The target, a Rieske domain-containing protein, poses a problem of mixed chemistry. Its site sets a tyrosine ring, prolines and leucines among charged aspartates and arginines, so a binder must cover nonpolar surface while leaving polar groups with partners or access to water.

Target sequence: MSDRRCPAAHLDDPTVCGGPVVVTVLDRFNAGADGCEHHGARLLASLDGGRIYPLPDAPPGASIRVFKAAASIRPFCWLDGPRTAPSQLSRAENHTQSGR

Starting antibody Fv: VH: QVQLVQSGAEVKKPGASVKVSCKASGYTSSFDYVNWMRQAPGQGLEWMGWINTNDGKTTYADKFQGRVTFTLDTSISTAYMELSRLRSDDTAVYYCARKGGAIPLLAYWGQGTLVTVSS VL: DVVMTQSPLSLPVTLGQPASISCRSSQSLVYSNGVTFLHWYLQKPGQSPQLLIYLVSNRASGVPDRFSGSGSGTDFTLKISRVEAEDVGVYYCMQWLSSSITFGQGTKLEIK

The two are predicted to dock like this:
């Protein structure tokens, strides 16, 4: 068993990978990392203007699942503290509030 | 920055096998895909498949399934394509190319290797 | 498999005149996030193919702005606003939406 987590796992994120590396997540400057669905979603949620691409051999729906999962994840979800500003909330939380 | 250098031209008889090498220099990622294409004289590009440089997983185009094998020697940053049971219509220039980045495209190409199959 | 069909296959052009190459895919090349995985390559005489346009309309590094790409879904076009002698070669559209790659047949651009 590898002790190494996928590149998308932030150093301060204590969680283990949720499967094989299947996506590439990029920020708006084309910097990024390859990741499993779990850490890919957490990384995507933490990026402003993030994009996602599937690896060529990713299972069907991998990037769609990551994109949808990221919408319900708060940026830097492994950090403690109150979440009061829109930039600290998930896209789903912000959409519900702004959609009124 | 990434350069792909292929092995030299080969002349083979029908029924033989050929193994073409593709060595990468410059920065390369362990999560890359080395693709193999061929181009018969006067014809278009034909995709043969790819190998993932991280885990060695392969995908072969249906036309070549059972006759082609991709392998890696990661210690020398080299990918190999071996085509068996050669026939005259396998005469072509064979190319390797790498994805090289996040977008599924062929960013870096080798110079090509002419394989001639004649009796 | 996704079939890529180019037209014309042979394109003689007078220097300084525009050129247009069509590419049609048998399936939509649009990924779930709206990105379209369609690329154009140029193979100059005696050379390996080189990336020209990626993701439908983005010019690769060093590609002159006389080259442009457009299209959506299944229908794509490469245009050269004014053909120069260095543009001679074979143009390929290519898709890589999933695990396998497909090239168009190629369009040979020649100066007449």
């Amino acid at each position: 068993m590898s002790d190494r987590r996928c590149p998308a796992a932030h150093l301060d994120d204590p969680t283990v990978c949720g499967g094989p590396v299947v996506v590439t997540v990029l920020d708006r400057f084309n910097a990024g990392a390859d990741g499993c669905e779990h850490h890919g979603a957490r990384l995507l949620a933490s990026l402003d203007g993030g994009r996602i691409y599937p690896l060529p051999d990713a299972p069907p729906g991998a990037s769609i699942r990551v994109f949808k999962a990221a919408a319900s994840i708060r940026p830097f979800c492994w950090l403690d503290g109150p979440r009061t500003a829109p930039s600290q909330l998930s896209r789903a939380e912000n959409h519900t509030q702004s959609g009124r | 920055q990434v350069q792909l250098v292929q092995s030299g031209a080969e002349v083979k008889k029908p029924g033989a096998s050929v193994k073409v090498s593709c060595k990468a220099s410059g920065y390369t990622s362990s999560f890359d895909y080395v693709n193999w294409m061929r181009q018969a004289p006067g014809q278009g590009l034909e995709w043969m498949g790819w190998i993932n440089t991280n885990d060695g997983k392969t995908t072969y185009a249906d036309k070549f399934q059972g006759r082609v094998t991709f392998t890696l020697d990661t210690s020398i940053s080299t990918a190999y394509m071996e085509l068996s049971r050669l026939r005259s219509d396998d005469t072509a220039v064979y190319y390797c190319a790498r994805k090289g980045g996040a977008i599924p495209l062929l960013a870096y190409w080798g110079q090509g290797t002419l394989v001639t199959v004649s009796s | 498999d996704v079939v890529m069909t180019q037209s014309p296959l042979s394109l003689p052009v007078t220097l300084g005149q525009p050129a247009s190459i069509s590419c049609r895919s048998s399936q939509s090349l649009v990924y779930s996030n709206g990105v379209t995985f369609l690329h154009w390559y140029l193979q100059k005489p005696g050379q390996s193919p080189q990336l020209l346009i990626y993701l439908v309309s983005n010019r690769a590094s060093g590609v002159p702005d006389r080259f442009s790409g457009s299209g959506s879904g299944t229908d794509f076009t490469l245009k050269i606003s004014r053909v120069e002698a260095e543009d001679v070669g074979v143009y390929y559209c290519m898709q890589w939406l999933s695990s396998s790659i497909t090239f168009g047949q190629g369009t040979k651009l020649e100066i007449k």

All structures and binding outcomes here are computed predictions, with no experiment behind them. Residues are numbered sequentially along each chain. Each variant is made from, and compared with, the template, meaning the best design so far.

## Variant 1

What follows from changing heavy-chain aspartate 32 to serine, heavy-chain lysine 99 to methionine and light-chain tyrosine 31 to histidine?

Result: The variant ranks far lower and cannot be placed reliably on the target. In the template, light-chain Tyr31 rests on target Pro54 and hydrogen-bonds to Ser63, while the two heavy-chain residues make little contact. Losing that bond or either charge could matter, but the effects cannot be separated.

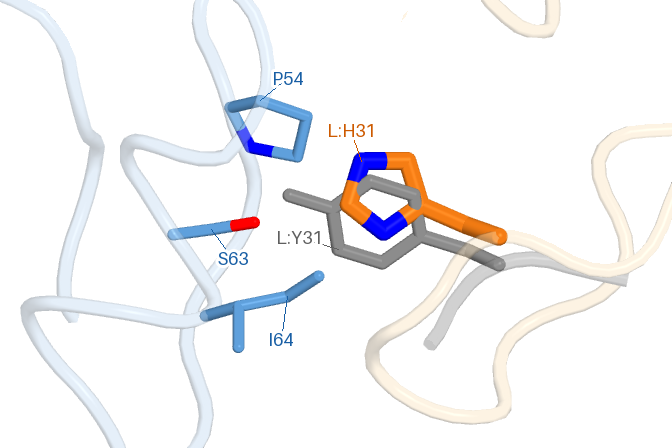
Light-chain tyrosine 31 (gray) to histidine (orange), with target Pro54, Ser63 and Ile64 in blue. Throughout, dashed lines are the polar contacts of just the one model drawn; the text counts only contacts that most of the models share.

## Variant 2

How does heavy-chain tyrosine 33 to phenylalanine fare alongside light-chain valine 35 to phenylalanine?

Result: Much lower, with no dependable binding geometry. Heavy-chain Tyr33 lies against target Leu55, Pro56 and Asp57 and hydrogen-bonds to the aspartate. Phenylalanine lacks the hydroxyl, a plausible cost, although the ring replacing light-chain Val35 could also crowd target Tyr53.

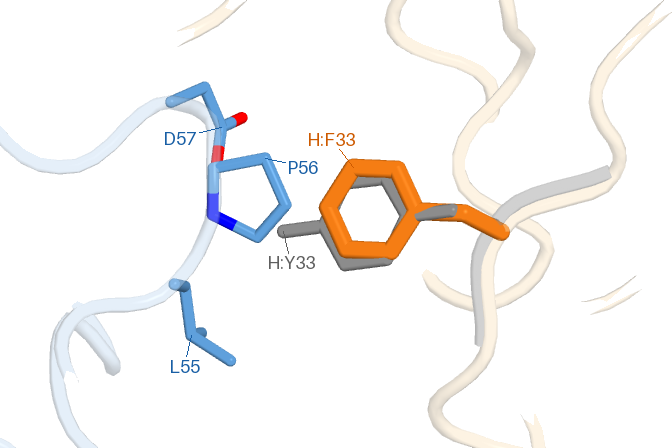
Heavy-chain tyrosine 33 to phenylalanine, beside target Leu55, Pro56 and Asp57.

## Variant 3

What about heavy-chain tyrosine 33 to arginine with light-chain serine 99 to methionine?

Result: This pair ranks lower, and its placement is uncertain. Arginine could in principle pair with target Asp57, but it gives up the ring that covers Leu55 and Pro56. Light-chain Ser99 only grazes target Pro56, though its replacement may contribute.

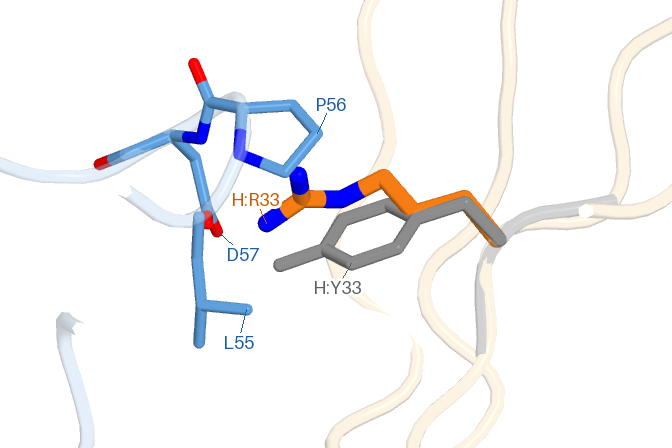
Heavy-chain tyrosine 33 to arginine, beside target Leu55, Pro56 and Asp57.

## Variant 4

What does light-chain phenylalanine 37 to tyrosine do?

Result: It ranks lower. Light-chain Phe37 packs against target Tyr53, and the variant has no trustworthy pose. The added hydroxyl may sit where it sheds water without finding a partner.

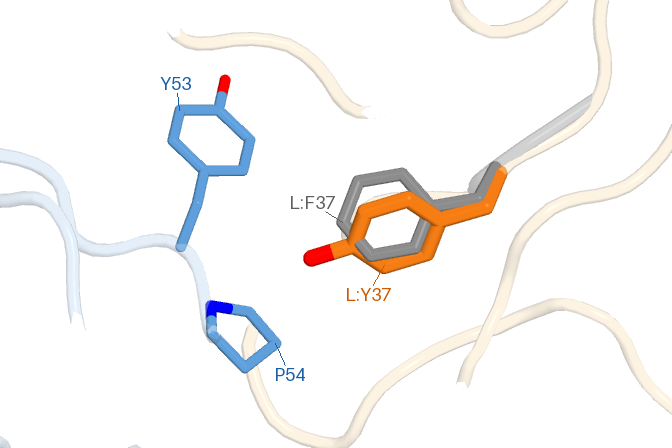
Light-chain phenylalanine 37 to tyrosine, near target Tyr53 and Pro54.

## Variant 5

What does light-chain phenylalanine 37 to tryptophan do?

Result: The variant ranks higher and becomes the template. The broader ring still meets target Tyr53. Elsewhere, heavy-chain Lys99 gains a salt bridge to target Asp34, and heavy-chain Ala102 gains packing on target Gly32 and a backbone hydrogen bond to Thr24. Light-chain Tyr31 stops packing against target Ser63. The benefit may therefore come from a resettling of the whole interface.

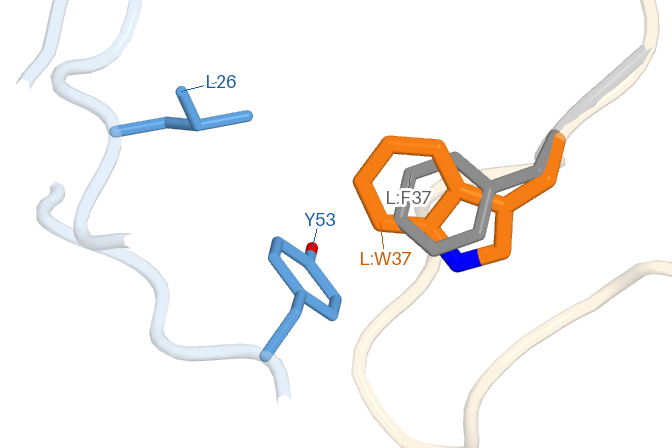
Light-chain phenylalanine 37 to tryptophan, near target Leu26 and Tyr53.

## Variant 6

Where does light-chain valine 35 to isoleucine rank?

Result: Far lower. In this template, light-chain Val35 fits against target Arg51 and Tyr53, with a backbone hydrogen bond to the latter. One extra carbon leaves no convincing pose, which suggests a tight space.

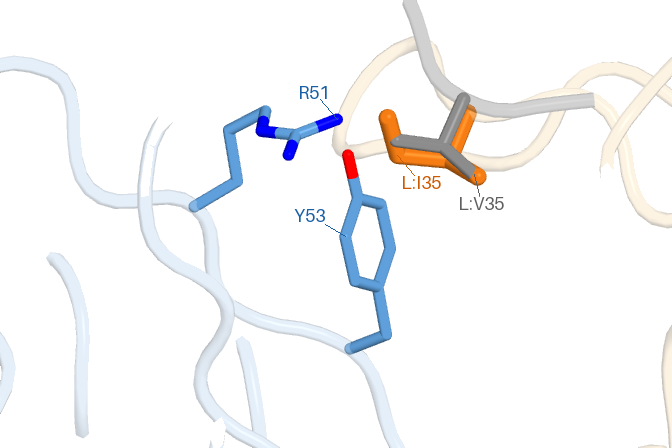
Light-chain valine 35 to isoleucine, with target Arg51 and Tyr53.

## Variant 7

How do light-chain serine 98 to glutamate and serine 99 to asparagine fare together?

Result: They rank lower. Both serines skim target Pro56. The asparagine now packs against it, while the glutamate stays peripheral. The added contact does not explain the decline, though an unpaired charge might.

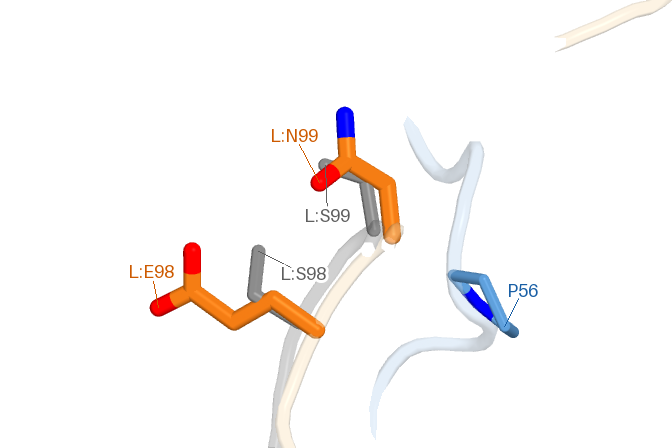
Light-chain serine 98 to glutamate and serine 99 to asparagine, near target Pro56.

## Variant 8

What comes of heavy-chain isoleucine 103 to valine plus light-chain tyrosine 31 to isoleucine?

Result: The rank is essentially unchanged, and the template stays. Heavy-chain Val103 still reaches target Leu26, while light-chain Ile31 keeps the contact with target Tyr53 and loses Pro54. Both positions appear to tolerate a smaller nonpolar side chain, at least in combination.

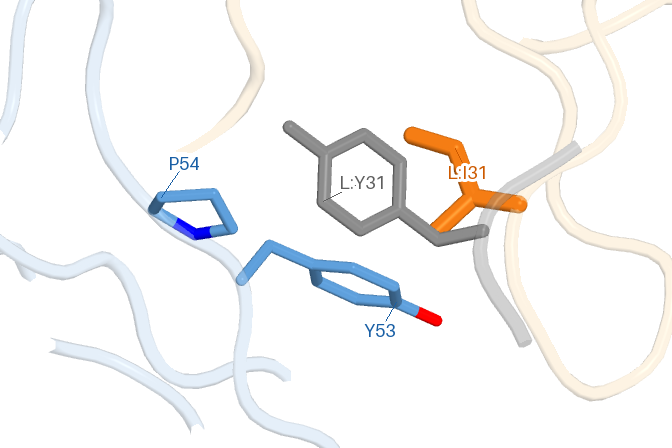
Light-chain tyrosine 31 to isoleucine, beside target Tyr53 and Pro54.

## Variant 9

What is the effect of heavy-chain alanine 102 to serine?

Result: The design ranks much lower, with no settled pose. Heavy-chain Ala102 sits against target Gly32 and Ala33, with a backbone hydrogen bond to Thr24. A methyl group suits such close packing, whereas a hydroxyl is probably costly to bury.

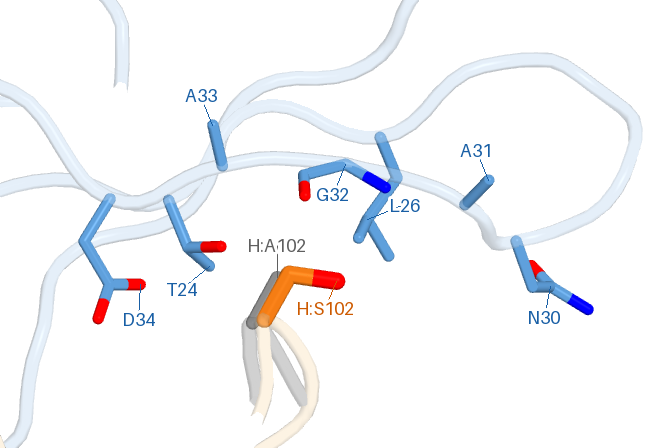
Heavy-chain alanine 102 to serine, among target Thr24, Gly32 and Ala33.

## Variant 10

And heavy-chain alanine 102 to tryptophan?

Result: This too ranks far lower and lacks a reliable placement. The bulky indole probably cannot fit where alanine approaches the target strand at Gly32 and Ala33.

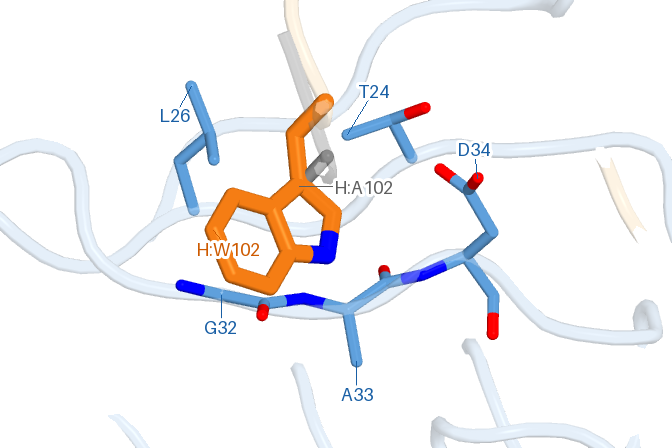
Heavy-chain alanine 102 to tryptophan, among target Thr24, Gly32 and Ala33.

## Variant 11

What happens with heavy-chain tyrosine 33 to arginine and tryptophan 50 to asparagine?

Result: The variant ranks far lower, its binding geometry unresolved. Both original rings press on target Pro56 and Asp57, and the tyrosine hydrogen-bonds to Asp57. Aromatic faces complement proline well, and two polar replacements probably cannot supply that surface.

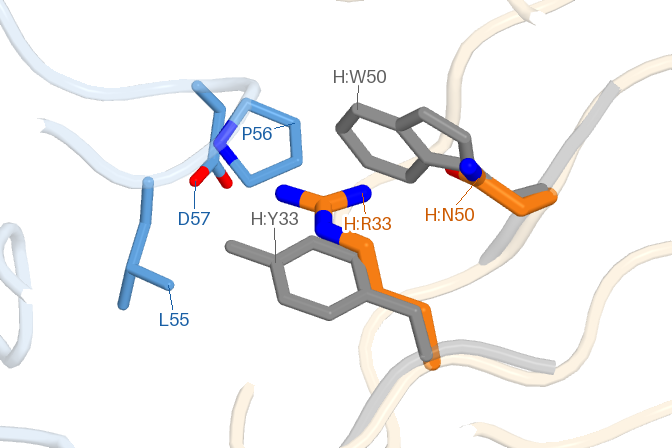
Heavy-chain tyrosine 33 to arginine and tryptophan 50 to asparagine, with target Leu55, Pro56 and Asp57.

## Variant 12

How does light-chain asparagine 58 to tyrosine compare?

Result: It ranks much lower, and no clear pose emerges. The asparagine only brushes target Asn30, so lost contacts do not account for so large a drop. The ring may simply lack room.

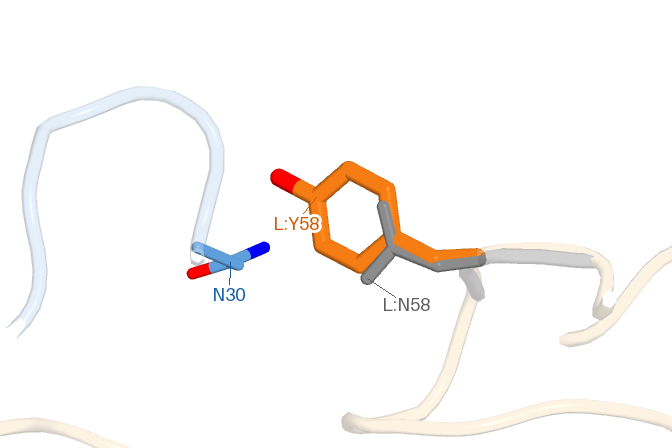
Light-chain asparagine 58 to tyrosine, near target Asn30.

## Variant 13

What follows from heavy-chain aspartate 55 to threonine with light-chain asparagine 33 to serine?

Result: The pair ranks higher, and both replacements enter the template. Heavy-chain Asp55 places a negative charge near target Asp57, a likely repulsion that neutral threonine removes. Light-chain Ser33 keeps the packing on target Tyr53 and adds a hydrogen bond to it, while heavy-chain Ile103 loses its packing on target Leu26. Either replacement could supply the gain.

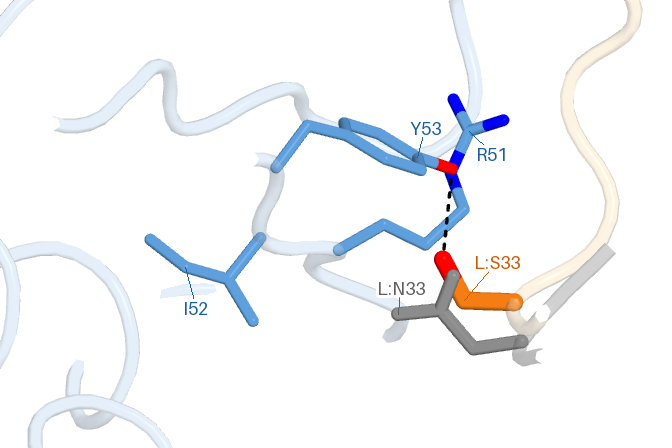
Light-chain asparagine 33 to serine, with target Arg51, Ile52 and Tyr53.

## Variant 14

Where does heavy-chain leucine 105 to tyrosine rank when combined with light-chain tyrosine 31 to histidine and tryptophan 37 to phenylalanine?

Result: Higher, so all three carry forward. Light-chain His31 still covers target Tyr53 and Pro54, without the hydrogen bond to Ser63, and the restored light-chain Phe37 stays on target Tyr53. Heavy-chain residue 105 makes no lasting contact before or after.

Elsewhere in the heavy chain, Ser30 gains a hydrogen bond to target Arg4, Pro104 meets target Tyr53, and the backbone bond of Ala102 moves from target Thr24 to Tyr53. Heavy-chain Phe31 loses contact with target Arg5 and Cys6. The gain may reflect repositioned loops, and no single replacement can claim it.

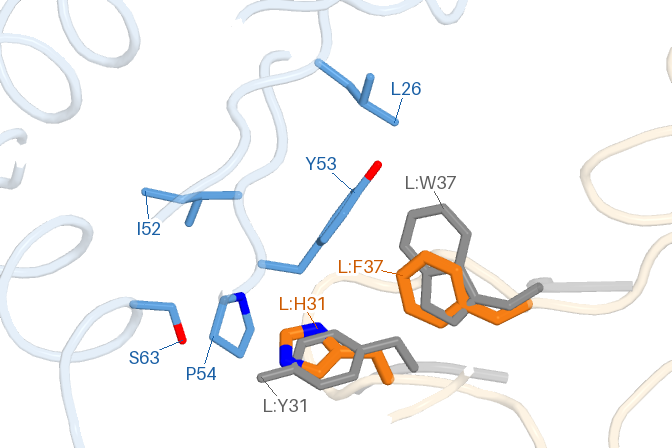
Light-chain tyrosine 31 to histidine and tryptophan 37 to phenylalanine, around target Tyr53, Pro54 and Ser63.

## Variant 15

What does heavy-chain phenylalanine 31 to lysine do?

Result: The variant ranks far lower. Phenylalanine covers target Pro7 and Val21, whereas lysine scarcely reaches Pro7. Heavy-chain Ser30 also loses its bond to target Arg4, and heavy-chain Lys99 its salt bridge to target Asp34. This nonpolar patch seems to be an anchor that a flexible, charged side chain cannot hold.

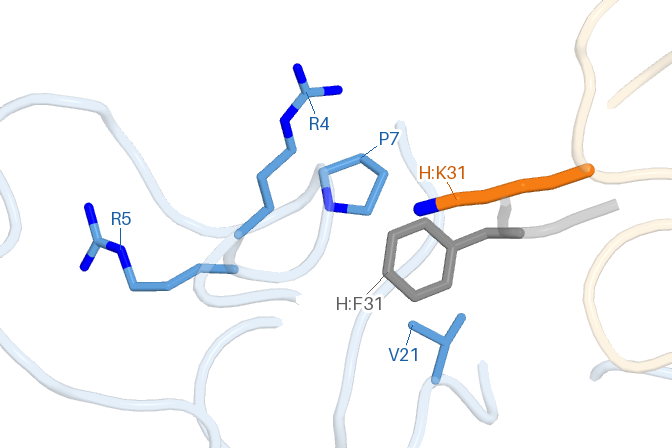
Heavy-chain phenylalanine 31 to lysine, near target Arg4, Pro7 and Val21.

## Variant 16

How do heavy-chain serine 30 to asparagine and alanine 102 to isoleucine fare?

Result: Together they rank lower. Isoleucine keeps the backbone bond to target Tyr53 and extends its packing from Gly32 to Leu26, Ala33 and Asp34. However, the asparagine drops the bond to target Arg4, and heavy-chain Tyr33 slips off target Leu55. These losses may outweigh the wider contact.

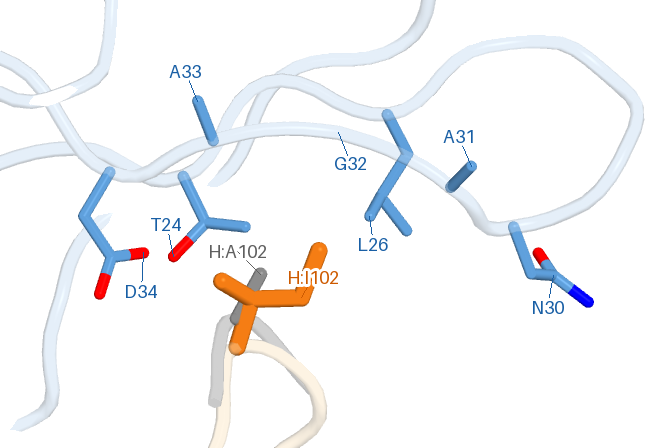
Heavy-chain alanine 102 to isoleucine, among target Leu26, Gly32, Ala33 and Asp34.

## Variant 17

What is the effect of light-chain serine 33 to proline?

Result: It ranks much lower. In this template the serine lightly touches target Arg51, Ile52 and Tyr53, and proline grazes only Arg51. New contacts appear, including a backbone bond between light-chain Gly34 and target Arg51, while heavy-chain Ser30 loses target Arg4. These exchanges hardly explain the drop, but proline's constrained backbone may reshape the loop.

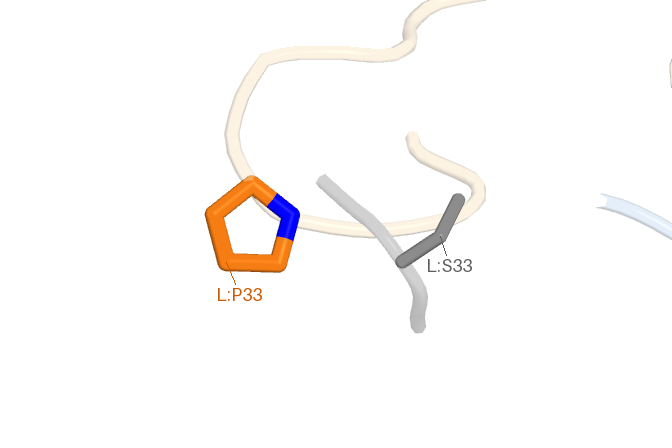
Light-chain serine 33 to proline, with no target residue close enough to draw.

## Variant 18

Where does heavy-chain tryptophan 50 to isoleucine rank?

Result: Far lower, with no credible pose. The indole spans target Pro56 and Asp57. Isoleucine is also nonpolar, so the broad, flat shape is probably what counts.

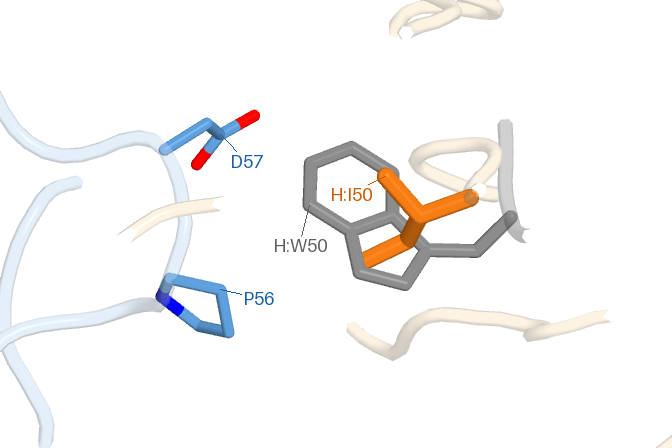
Heavy-chain tryptophan 50 to isoleucine, beside target Pro56 and Asp57.

## What the target wants

Variant 14 is the best design overall, ranking far higher than the start, with a confidently predicted interface. It differs from the start by heavy-chain Thr55 and Tyr105 and light-chain His31 and Ser33.

Final sequence: VH: QVQLVQSGAEVKKPGASVKVSCKASGYTSSFDYVNWMRQAPGQGLEWMGWINTNTGKTTYADKFQGRVTFTLDTSISTAYMELSRLRSDDTAVYYCARKGGAIPYLAYWGQGTLVTVSS VL: DVVMTQSPLSLPVTLGQPASISCRSSQSLVHSSGVTFLHWYLQKPGQSPQLLIYLVSNRASGVPDRFSGSGSGTDFTLKISRVEAEDVGVYYCMQWLSSSITFGQGTKLEIK

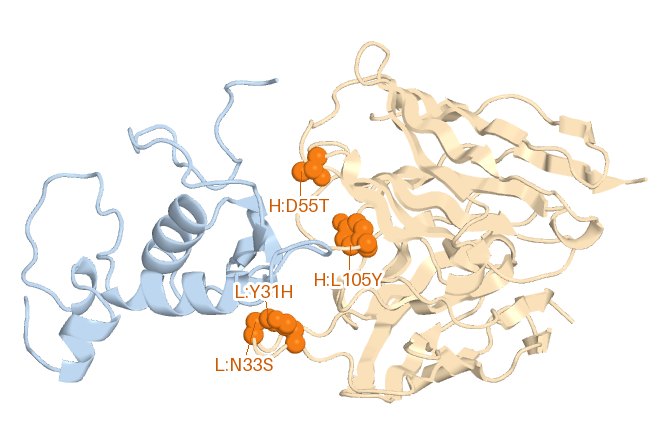
The final complex, with the target pale blue, the binder pale orange and side chains that differ from the start as orange spheres.

The predictions favor aromatic side chains on three patches. Heavy-chain Phe31 covers target Pro7 and Val21. Heavy-chain Tyr33 and Trp50 cover target Pro56 and Asp57, with the tyrosine adding a hydrogen bond. Phenylalanine or tryptophan at light-chain 37 meets target Tyr53, beside the more tolerant light-chain position 31.

They also favor compact nonpolar residues at close approaches, namely heavy-chain Ala102 and light-chain Val35. Less firmly, since these were changed only in combinations, they favor heavy-chain Ser30 beside target Arg4, heavy-chain Lys99 opposite target Asp34, and a neutral heavy-chain residue 55 near target Asp57.

The changes to avoid are removal of the three heavy-chain aromatic anchors, a hydroxyl at light-chain 37 or heavy-chain 102, extra bulk at heavy-chain 102 or light-chain 35 and 58, and proline at light-chain 33.